Mutating a nanobody against an Actinomadura Roadblock/LC7 domain-containing protein

Target sequence: MTSPPPSITPAEPRSGTGDLGWLLVNFLEEVPGVDAGVLGTLDGLPLASAGLSEAKSAHLAAVATTQNSAGKAGGNIIDPPGGDVELVIVQLSRRYVFVMNTQQGTTGDTAVAGTLLTVLAAPDVDTRMVGNEMAALIKSVARHLGTTTRTATADGSVNAGPGDEA

Starting nanobody sequence: QVQLVESGGGLVQPGGSLRLSCAASGFTFSKYIMNWYRQVPGQGLEWVTSISKSEITAYADSVKGRFTVSRDNPKSTVSLQMNSLKPEDTGVYYCMAAVNKDSDERHWGQGTQVTVSS

A model of the two together, with the target as the first chain:
């Protein structure tokens, strides 16, 4: 009686921030105690979010850039310098904020323009578990952003002549 | 038998509104993440929005601020309120149910046509 779904689906979903939204929704459901997330550029542009209004997503993306910069500055006060920020954790009385650089664990083949994954979590979460799950999500995000970033990065050097936006 | 049935599509002028509904049966609706996708003419399948079991939502940039997804677990329905419609929103809208992103099992509806034209 049940008709199976078509065995041939339309073309694969287009790459972009839309697929990242689905990934974030799934992440928030699967990781206990994480209520909201935003992926943003190092300049504070929100690329995808879940569990937040558009205005709050933009605000959190901007806050994440400040936290990333402050962490890097502090970690590089002494020699040898601490390097790039891998993870920032802010523990508040009623909330954690986690900020992870998406270039963490991605080198060479899948170089991605710097972005920050930020999540808000309950104060009783297992922070090691949240950090591990964020790192796993980043591999999926890096694949999507690598495609988008390469397209954007190449725009100035590709097809600048034929009249379309670059 | 799992079934998803979309309804509410139709012809509407630019700037108009439609409300799509997806009625689910044959599975425990409250355990599934519900998704809306659309097939735009000449393009591939495009993710539109998701709503999780605990009602966490996300939207594609092209629809943010204009579309609102909601679910009614007692009625086993997910709805998509579409406001300020544009010709670019024309396409076949599908609902999709999955337990999580890692599930091999995805349940798709048959789709409902939305046409935004003068």
């Amino acid at each position: 009686m049940t008709s199976p779904p078509p065995s041939i689906t339309p073309a694969e979903p287009r790459s972009g921030t839309g697929d990242l939204g689905w990934l974030l929704v799934n992440f928030l459901e699967e990781v206990p105690g994480v209520d909201a997330g935003v992926l943003g550029t190092l300049d504070g542009l929100p690329l995808a979010s879940a569990g937040l209004s558009e205005a709050k997503s933009a605000h959190l993306a901007a806050v994440a850039t400040t936290q990333n910069s402050a962490g890097k500055a502090g970690g590089n006060i002494i020699d040898p310098p601490g390097g790039d920020v891998e993870l920032v954790i802010v523990q508040l009385s009623r909330r954690y904020v986690f900020v992870m650089n998406t270039q963490q664990g991605t080198t060479g083949d899948t170089a991605v323009a710097g972005t920050l994954l930020t999540v808000l979590a309950a104060p009783d979460v297992d922070t090691r578990m949240v950090g591990n799950e964020m790192a796993a999500l980043i591999k999926s995000v890096a694949r999507h952003l690598g495609t988008t970033t390469r397209t954007a990065t190449a725009d100035g050097s590709v097809n600048a002549g034929p009249g379309d936006e670059a | 038998q799992v079934q998803l049935v979309e309804s509410g599509g139709g012809l509407v002028q630019p700037g108009g509104s439609l409300r799509l509904s997806c009625a689910a049966s044959g599975f425990t609706f409250s355990k599934y993440i519900m998704n809306w996708y659309r097939q735009v003419p000449g393009q591939g399948l495009e993710w539109v929005t998701s709503i999780s079991k605990s009602e966490i939502t996300a939207y594609a940039d092209s629809v943010k601020g204009r579309f609102t997804v909601s679910r009614d677990n007692p009625k086993s329905t997910v709805s998509l309120q579409m406001n300020s419609l544009k010709p670019e929103d024309t396409g076949v809208y599908y609902c999709m149910a999955a337990v999580n992103k890692d599930s091999d099992e995805r349940h798709w509806g048959q789709g409902t046509q939305v046409t935004v034209s003068s």

The site centres on a target helix carrying Trp22, Val25, Asn26 and Glu29, flanked by an N-terminal loop and a segment around Ala50. The nanobody meets it with its three binding loops (CDR1, CDR2 and CDR3) and framework residues such as Trp47. Numbering runs sequentially along each chain and follows no antibody scheme. All structures and binding effects here are computed predictions, not measurements.

Each step mutates the nanobody's best version so far, called the parent sequence, and is compared with it.

1. Is the Ile33→Phe variant predicted to improve on the parent sequence? Yes, it is an improvement. In CDR1, Ile33 rests against target Trp22 alone. Phenylalanine keeps that contact and also reaches target Val25, Asn26 and Glu29, so its broad ring probably helps by covering more of the helix. Nearby, binder Ser50 gains contact with target Trp22 and binder Lys53 forms a salt bridge to target Glu30, while binder Ile56 leaves target Ala50. Phe33 is carried forward.

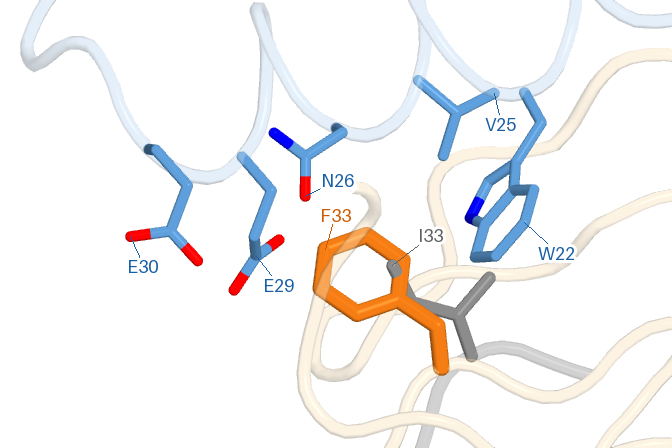
Ile33→Phe, with the old side chain in gray, the new one in orange, and target Trp22, Val25, Asn26, Glu29 and Glu30 in blue. Throughout, dashed lines are the polar contacts of just the one model drawn; the text follows the consensus of the predictions, so the two can differ.

2. Is Glu105→Tyr a good idea or a bad idea for binding? A bad idea, as predicted binding drops. Glu105, in CDR3, has no stable contact with the target, yet with tyrosine there the nanobody cannot be placed reliably. The contacts do not explain this, and the parent sequence stays.

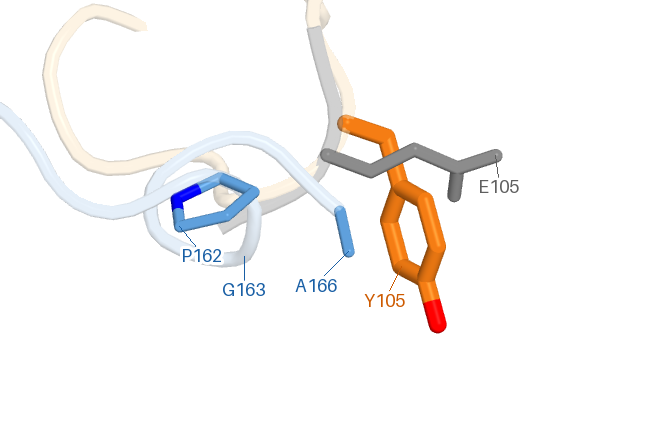
Glu105→Tyr, shown with target Pro162, Gly163 and Ala166.

3. With Ile56→Phe, Asn100→Phe and Glu105→Leu, does the binder become less sticky toward the target? Yes, it is predicted to be far less sticky. Ile56 in CDR2 lies against target Val25, Leu28 and Glu29. In CDR3, Asn100 grazes target Trp22 and Asn26, and Glu105 has no lasting partner. The variant has no dependable binding position. The new rings may crowd the helix, but no single mutation can be blamed. All three are dropped.

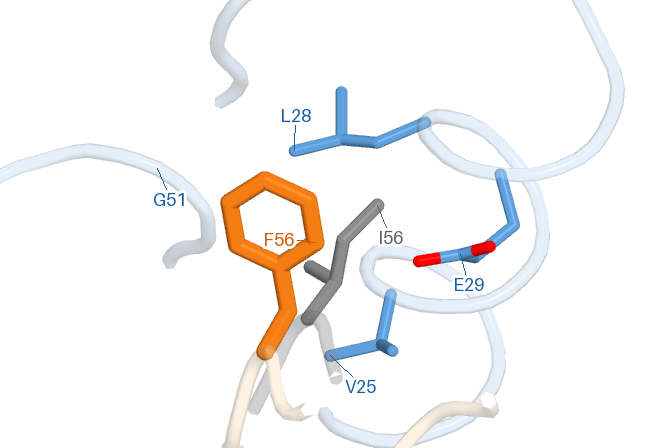
Ile56→Phe, shown with target Val25, Leu28, Glu29 and Gly51.

4. Could Ser54→Tyr give the binder a tighter hold? No, the predicted hold is much looser. Ser54 in CDR2 hydrogen-bonds to target Glu29 through both backbone and side chain, whereas the variant yields no convincing complex. Tyrosine also has a hydroxyl, but at the far end of a large ring, where it probably cannot replace serine's short link. Ser54 stays.

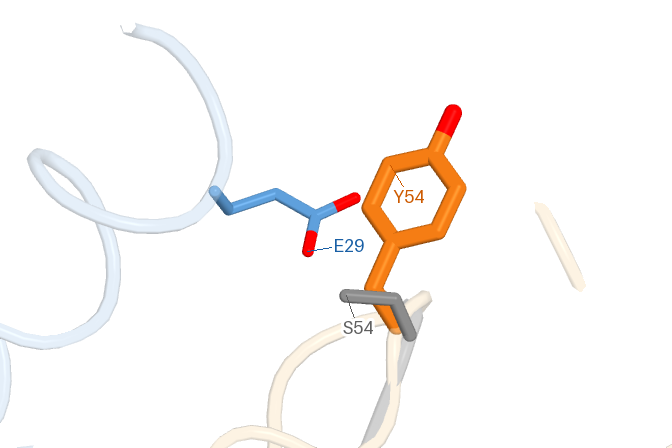
Ser54→Tyr overlaid on the parent's pose, with target Glu29.

5. Does the Glu105→Ala variant lose affinity? No, predicted affinity is about the same. Neither side chain holds the target steadily, and a new contact between binder Trp47 and target Asp19 brings no clear benefit. The charge at position 105 seems dispensable, so the trouble in step 2 more likely comes from adding tyrosine. The parent sequence keeps Glu105.

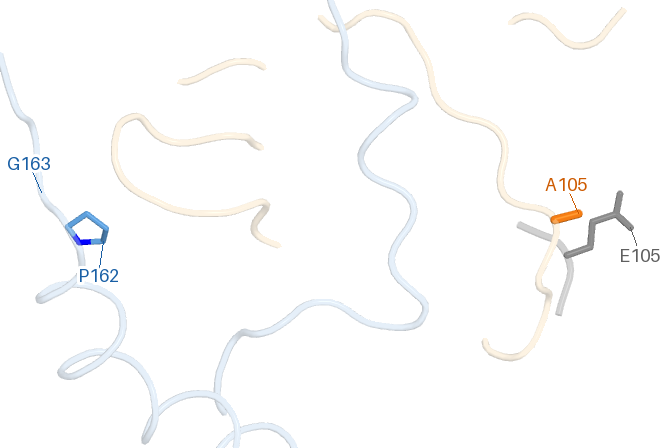
Glu105→Ala, shown with target Pro162 and Gly163.

6. Do Ser50→Asp, Ile56→Leu and Asp104→Pro reduce affinity? Yes, they reduce predicted affinity sharply. In CDR2, Ser50 touches target Trp22 and Ile56 meets target Val25, Leu28 and Glu29, while Asp104 in CDR3 has no regular partner. The variant's placement is uncertain. A charge against tryptophan, a differently branched side chain or a stiffened loop could each be responsible. None is kept.

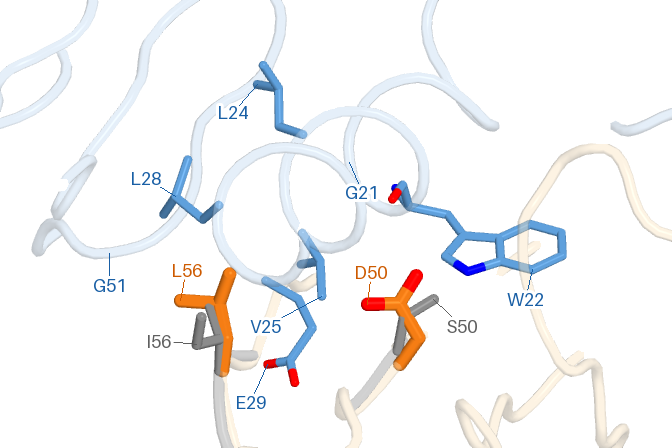
Ile56→Leu and Ser50→Asp overlaid on the parent's pose, with target residues including Trp22, Val25, Leu28 and Glu29.

7. Is the variant with Ser50→Glu, Ser54→Gly and Ile56→Leu predicted to improve on the parent sequence? No, it is a large setback. Three CDR2 residues that touch the target helix change at once, and no reliable complex emerges. Glutamate would bring charge beside target Trp22, and glycine removes the hydroxyl that bonds to target Glu29. The effects cannot be separated, and the set is discarded.

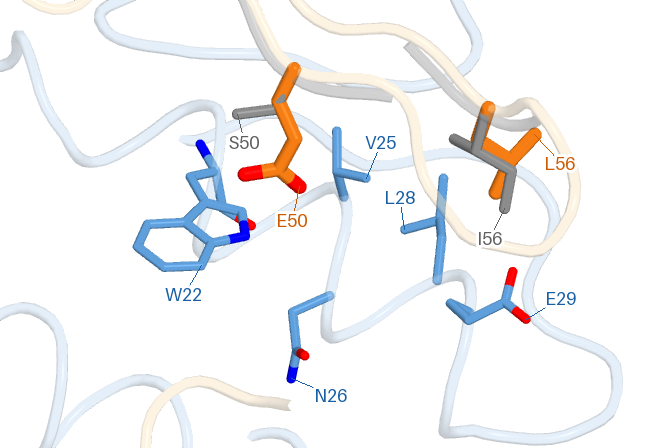
Ile56→Leu and Ser50→Glu overlaid on the parent's pose, with target Trp22, Val25, Asn26, Leu28 and Glu29.

8. Are Lys53→Arg, Lys101→Tyr and Asp104→Ser a good idea or a bad idea? A good idea, as predicted affinity rises. In CDR2, Lys53 has a salt bridge only to target Glu30, while arginine's wider charged group bridges to Glu29 too. In CDR3, Tyr101 keeps lysine's contacts with target Trp22, Leu23 and Asn26, including the backbone hydrogen bond to Asn26. It also touches and hydrogen-bonds to target Asp19 and His144. Binder position 104 remains unengaged. The nanobody shifts, and its Trp47 meets target Asp19. Arg53 and Tyr101 are plausible contributors, though neither is isolated here. All three mutations are carried forward.

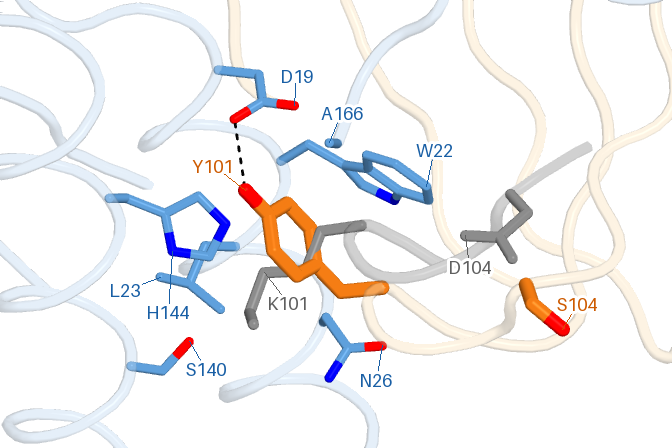
Lys101→Tyr and Asp104→Ser, shown with target residues including Asp19, Trp22, Leu23, Asn26 and His144.

9. With Phe33→Trp, Ser52→Gly and Val99→Glu, does the binder become less sticky? Yes, much less sticky in the prediction. The parent's Phe33 covers target Val25, Asn26 and Glu29, its Ser52 in CDR2 hydrogen-bonds to that glutamate, and its Val99 in CDR3 has no firm contact. The variant finds no clear position. Tryptophan may be too large, glycine lacks the hydroxyl, and glutamate adds negative charge facing an acidic site. The parent sequence stands.

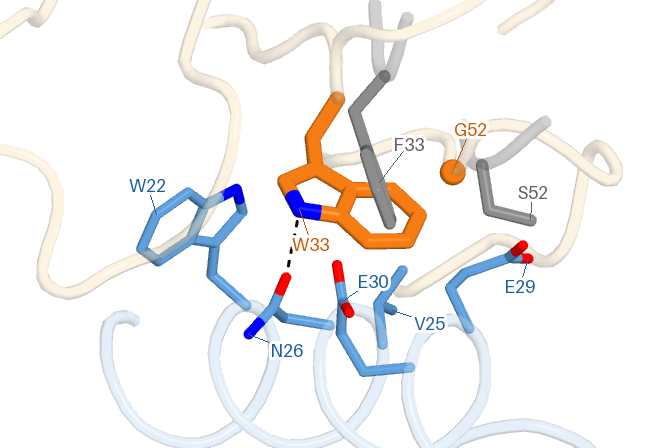
Phe33→Trp and Ser52→Gly, shown with target Trp22, Val25, Asn26, Glu29 and Glu30.

10. Could Phe33→Ile, Arg53→Lys and Tyr101→Lys tighten the hold? No, the modelled hold is looser. These mutations restore three starting residues. Binder Ile33 reaches only target Trp22, Lys53 lacks the salt bridge to target Glu29, and Lys101 gives up target Asp19 and His144. As the nanobody shifts, target Trp22 loses a hydrogen bond with binder Asn35 and contacts with binder Met96 and Arg106. This supports Phe33, Arg53 and Tyr101 as a group, and they stay.

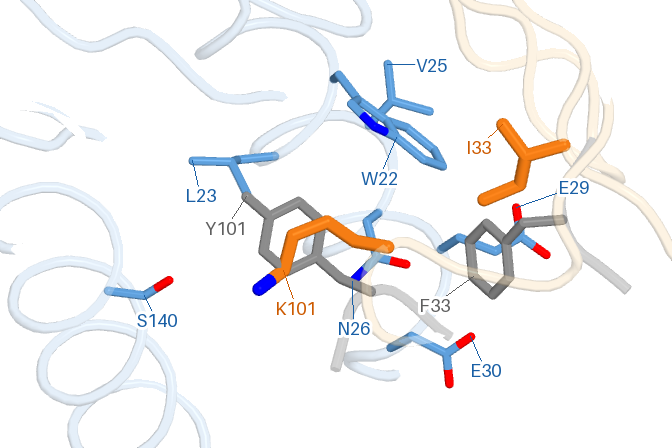
Tyr101→Lys and Phe33→Ile, shown with target residues including Trp22, Leu23, Val25, Asn26 and Glu29.

11. Does the Ser50→Arg variant lose affinity? Yes, a great deal of predicted affinity is lost. The binder's small Ser50 sits against target Trp22, and arginine leaves no trustworthy complex. There is probably little room for a long side chain or a buried charge, which also fits the acidic replacements in steps 6 and 7. Serine is retained.

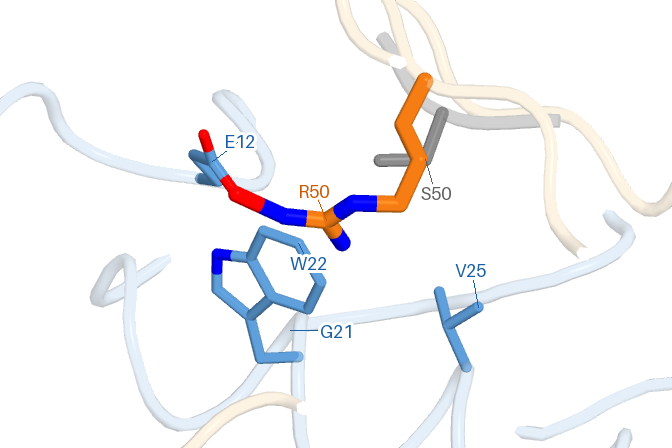
Ser50→Arg, shown with target Glu12, Gly21, Trp22 and Val25.

12. Does Tyr101→Gly reduce affinity? Yes, it greatly reduces computed affinity. Binder Tyr101 spans target Asp19, Trp22, Leu23, Asn26 and His144, and without it the binding position is unresolved. Glycine removes both ring and hydroxyl and may also loosen CDR3. This lone mutation suggests that the tyrosine is an anchor, and it stays.

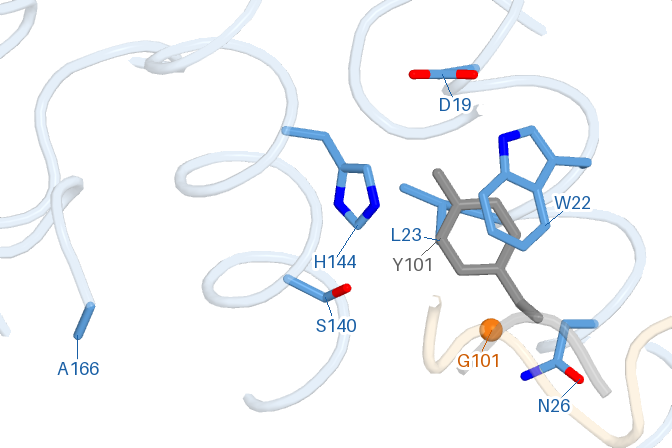
Tyr101→Gly, shown with target residues including Asp19, Trp22, Leu23, Asn26 and His144.

13. Are Asn35→Asp and Tyr101→Phe a good idea or a bad idea? A bad idea, with a steep fall in predicted binding. Asn35 in CDR1 touches and hydrogen-bonds to target Trp22, and binder Tyr101 bonds to target Asp19 and His144. Both replacements roughly preserve shape, yet the variant cannot be placed with confidence. The cost may lie in burying aspartate's charge, losing tyrosine's hydroxyl, or both. Neither mutation is kept.

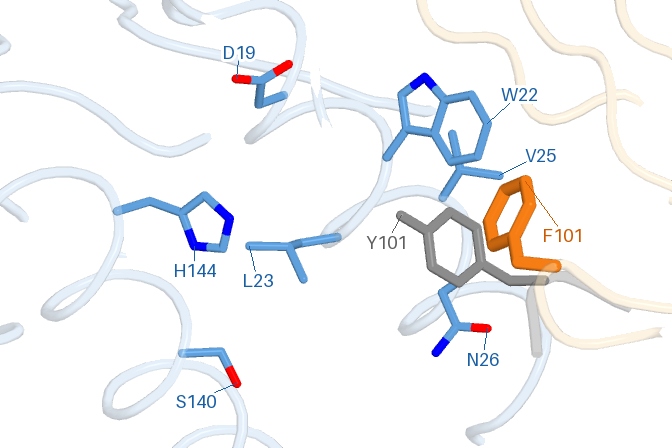
Tyr101→Phe, shown with target residues including Asp19, Trp22, Leu23, Asn26 and His144.

14. With Phe33→Val, Ile56→Val and Tyr101→Leu, does the binder become less sticky? Yes, it is expected to be far less sticky. The three parent residues together cover the target from Asp19 to Glu29, and their smaller replacements give no well-defined complex. Being hydrophobic is apparently not enough, and reach or hydrogen bonding probably matters too, though each mutation's share is unknown. The parent sequence is unchanged.

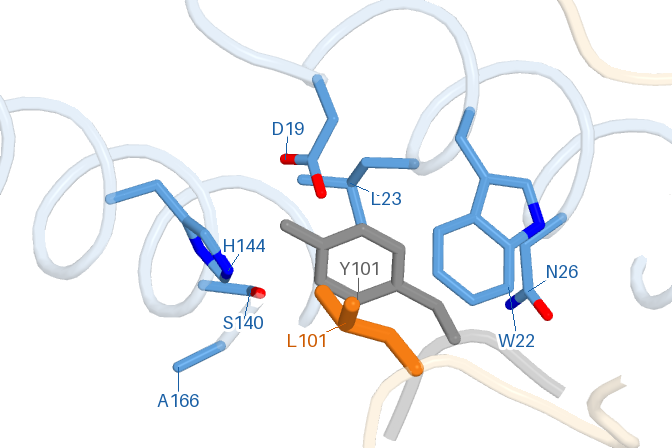
Tyr101→Leu overlaid on the parent's pose, with target residues including Asp19, Trp22, Leu23, Asn26 and His144.

15. Could Ser50→Asp and Ser54→Ile give a tighter hold? No, the computed hold is far looser. These binder serines meet target Trp22 and Glu29 respectively, and the variant has no credible placement. Aspartate would put charge against the aromatic ring, while isoleucine offers the glutamate no side-chain hydrogen bond. Either could explain the loss, and both are dropped.

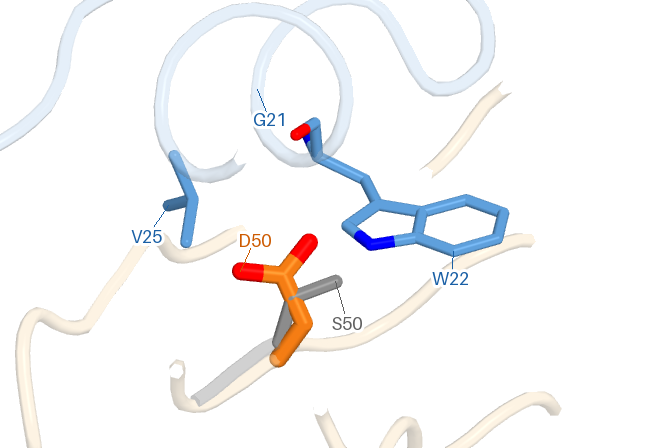
Ser50→Asp overlaid on the parent's pose, with target Gly21, Trp22 and Val25.

16. Does the variant with Ser50→Asn and Asn100→Lys lose affinity? Yes, the predicted loss is large. Binder Ser50 rests on target Trp22, while binder Asn100 only brushes target Trp22, Asn26 and Glu30. With both replaced, the complex is uncertain. Asparagine is neutral, so size alone may matter at position 50, but the lysine could equally be responsible. The parent sequence stays.

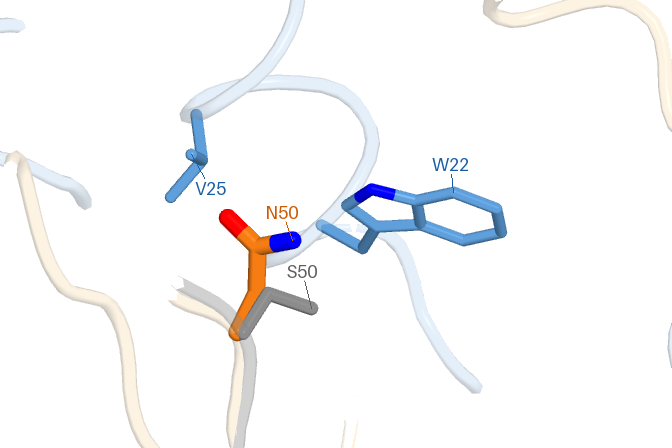
Ser50→Asn overlaid on the parent's pose, with target Trp22 and Val25.

17. Do Val99→Lys and Asp102→Tyr reduce affinity? No, they raise predicted affinity. In CDR3, Asp102 only skims target Ser140, whereas Tyr102 lies against target Leu23, a suitable nonpolar partner for its ring. Binder position 99 has no steady contact before or after, although lysine's charge may suit the acidic site. The new packing is a plausible cause, but neither mutation is tested alone. Both are carried forward.

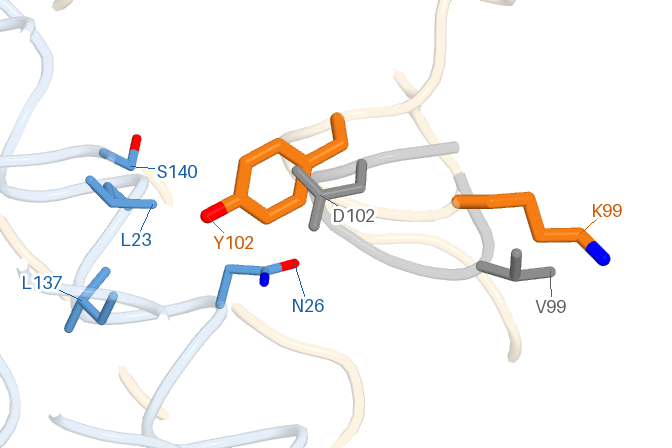
Asp102→Tyr and Val99→Lys, shown with target Leu23, Asn26, Leu137 and Ser140.

18. Is the variant with Ser52→Met, Thr57→Asn and Asn100→Pro predicted to improve on the parent sequence? No, it falls far behind. Binder Ser52 hydrogen-bonds to target Glu29, while Thr57 in CDR2 and Asn100 in CDR3 touch the target only lightly. The variant settles into no reliable position. Methionine cannot replace serine's hydroxyl, and proline may distort CDR3, but the causes are not separated. None is kept.

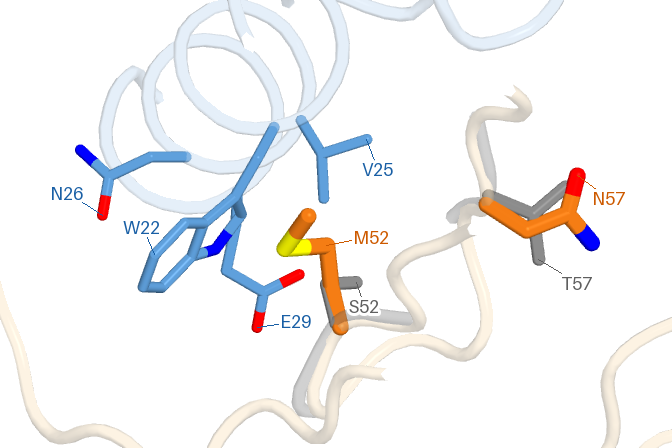
Ser52→Met and Thr57→Asn overlaid on the parent's pose, with target Trp22, Val25, Asn26 and Glu29.

The best design comes from step 17 and carries Ile33→Phe, Lys53→Arg, Val99→Lys, Lys101→Tyr, Asp102→Tyr and Asp104→Ser. It is predicted to bind far better than the starting nanobody, with a confidently modelled interface.

Final sequence: QVQLVESGGGLVQPGGSLRLSCAASGFTFSKYFMNWYRQVPGQGLEWVTSISRSEITAYADSVKGRFTVSRDNPKSTVSLQMNSLKPEDTGVYYCMAAKNYYSSERHWGQGTQVTVSS

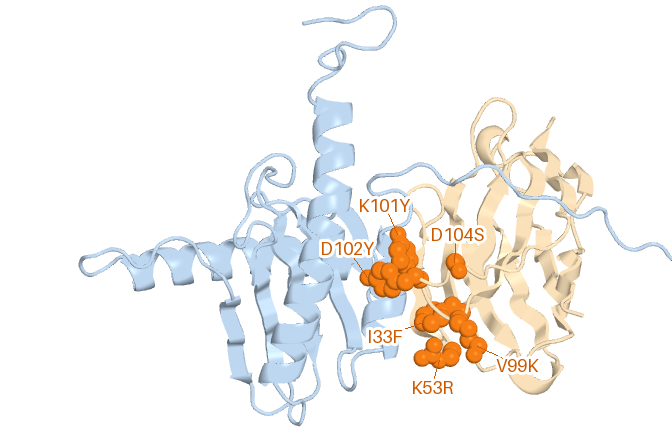
The whole final complex, with the target in pale blue, the binder in pale orange and the side chains that differ from the start as orange spheres.

Against this target, the predictions favor aromatic side chains along the helix: binder Phe33 over target Val25, Asn26 and Glu29, and binder Tyr101 across target Trp22, Leu23 and Asn26, with a hydrogen bond to Asp19. Binder Tyr102, favored together with Lys99, adds cover on target Leu23. Target Trp22 is the hub, surrounded by binder Asn35, Trp47, Ser50, Met96, Ala98, Tyr101 and Arg106. At the acidic end of the helix, the predictions favor small hydrogen-bond donors, binder Ser52 and Ser54, for target Glu29, and a positive Arg53 for both Glu29 and Glu30. Beside them, the hydrophobic binder Ile56 covers target Val25 and Leu28.

The predictions argue most directly against a large charged residue at binder position 50, a bulky ring at 54 or 105, and removing the side chain at 101. Combined mutations suggest, less firmly, avoiding anything larger than serine at 50, a charge at 35, proline at 100 or 104, and the loss of the hydroxyls at 52, 54 and 101.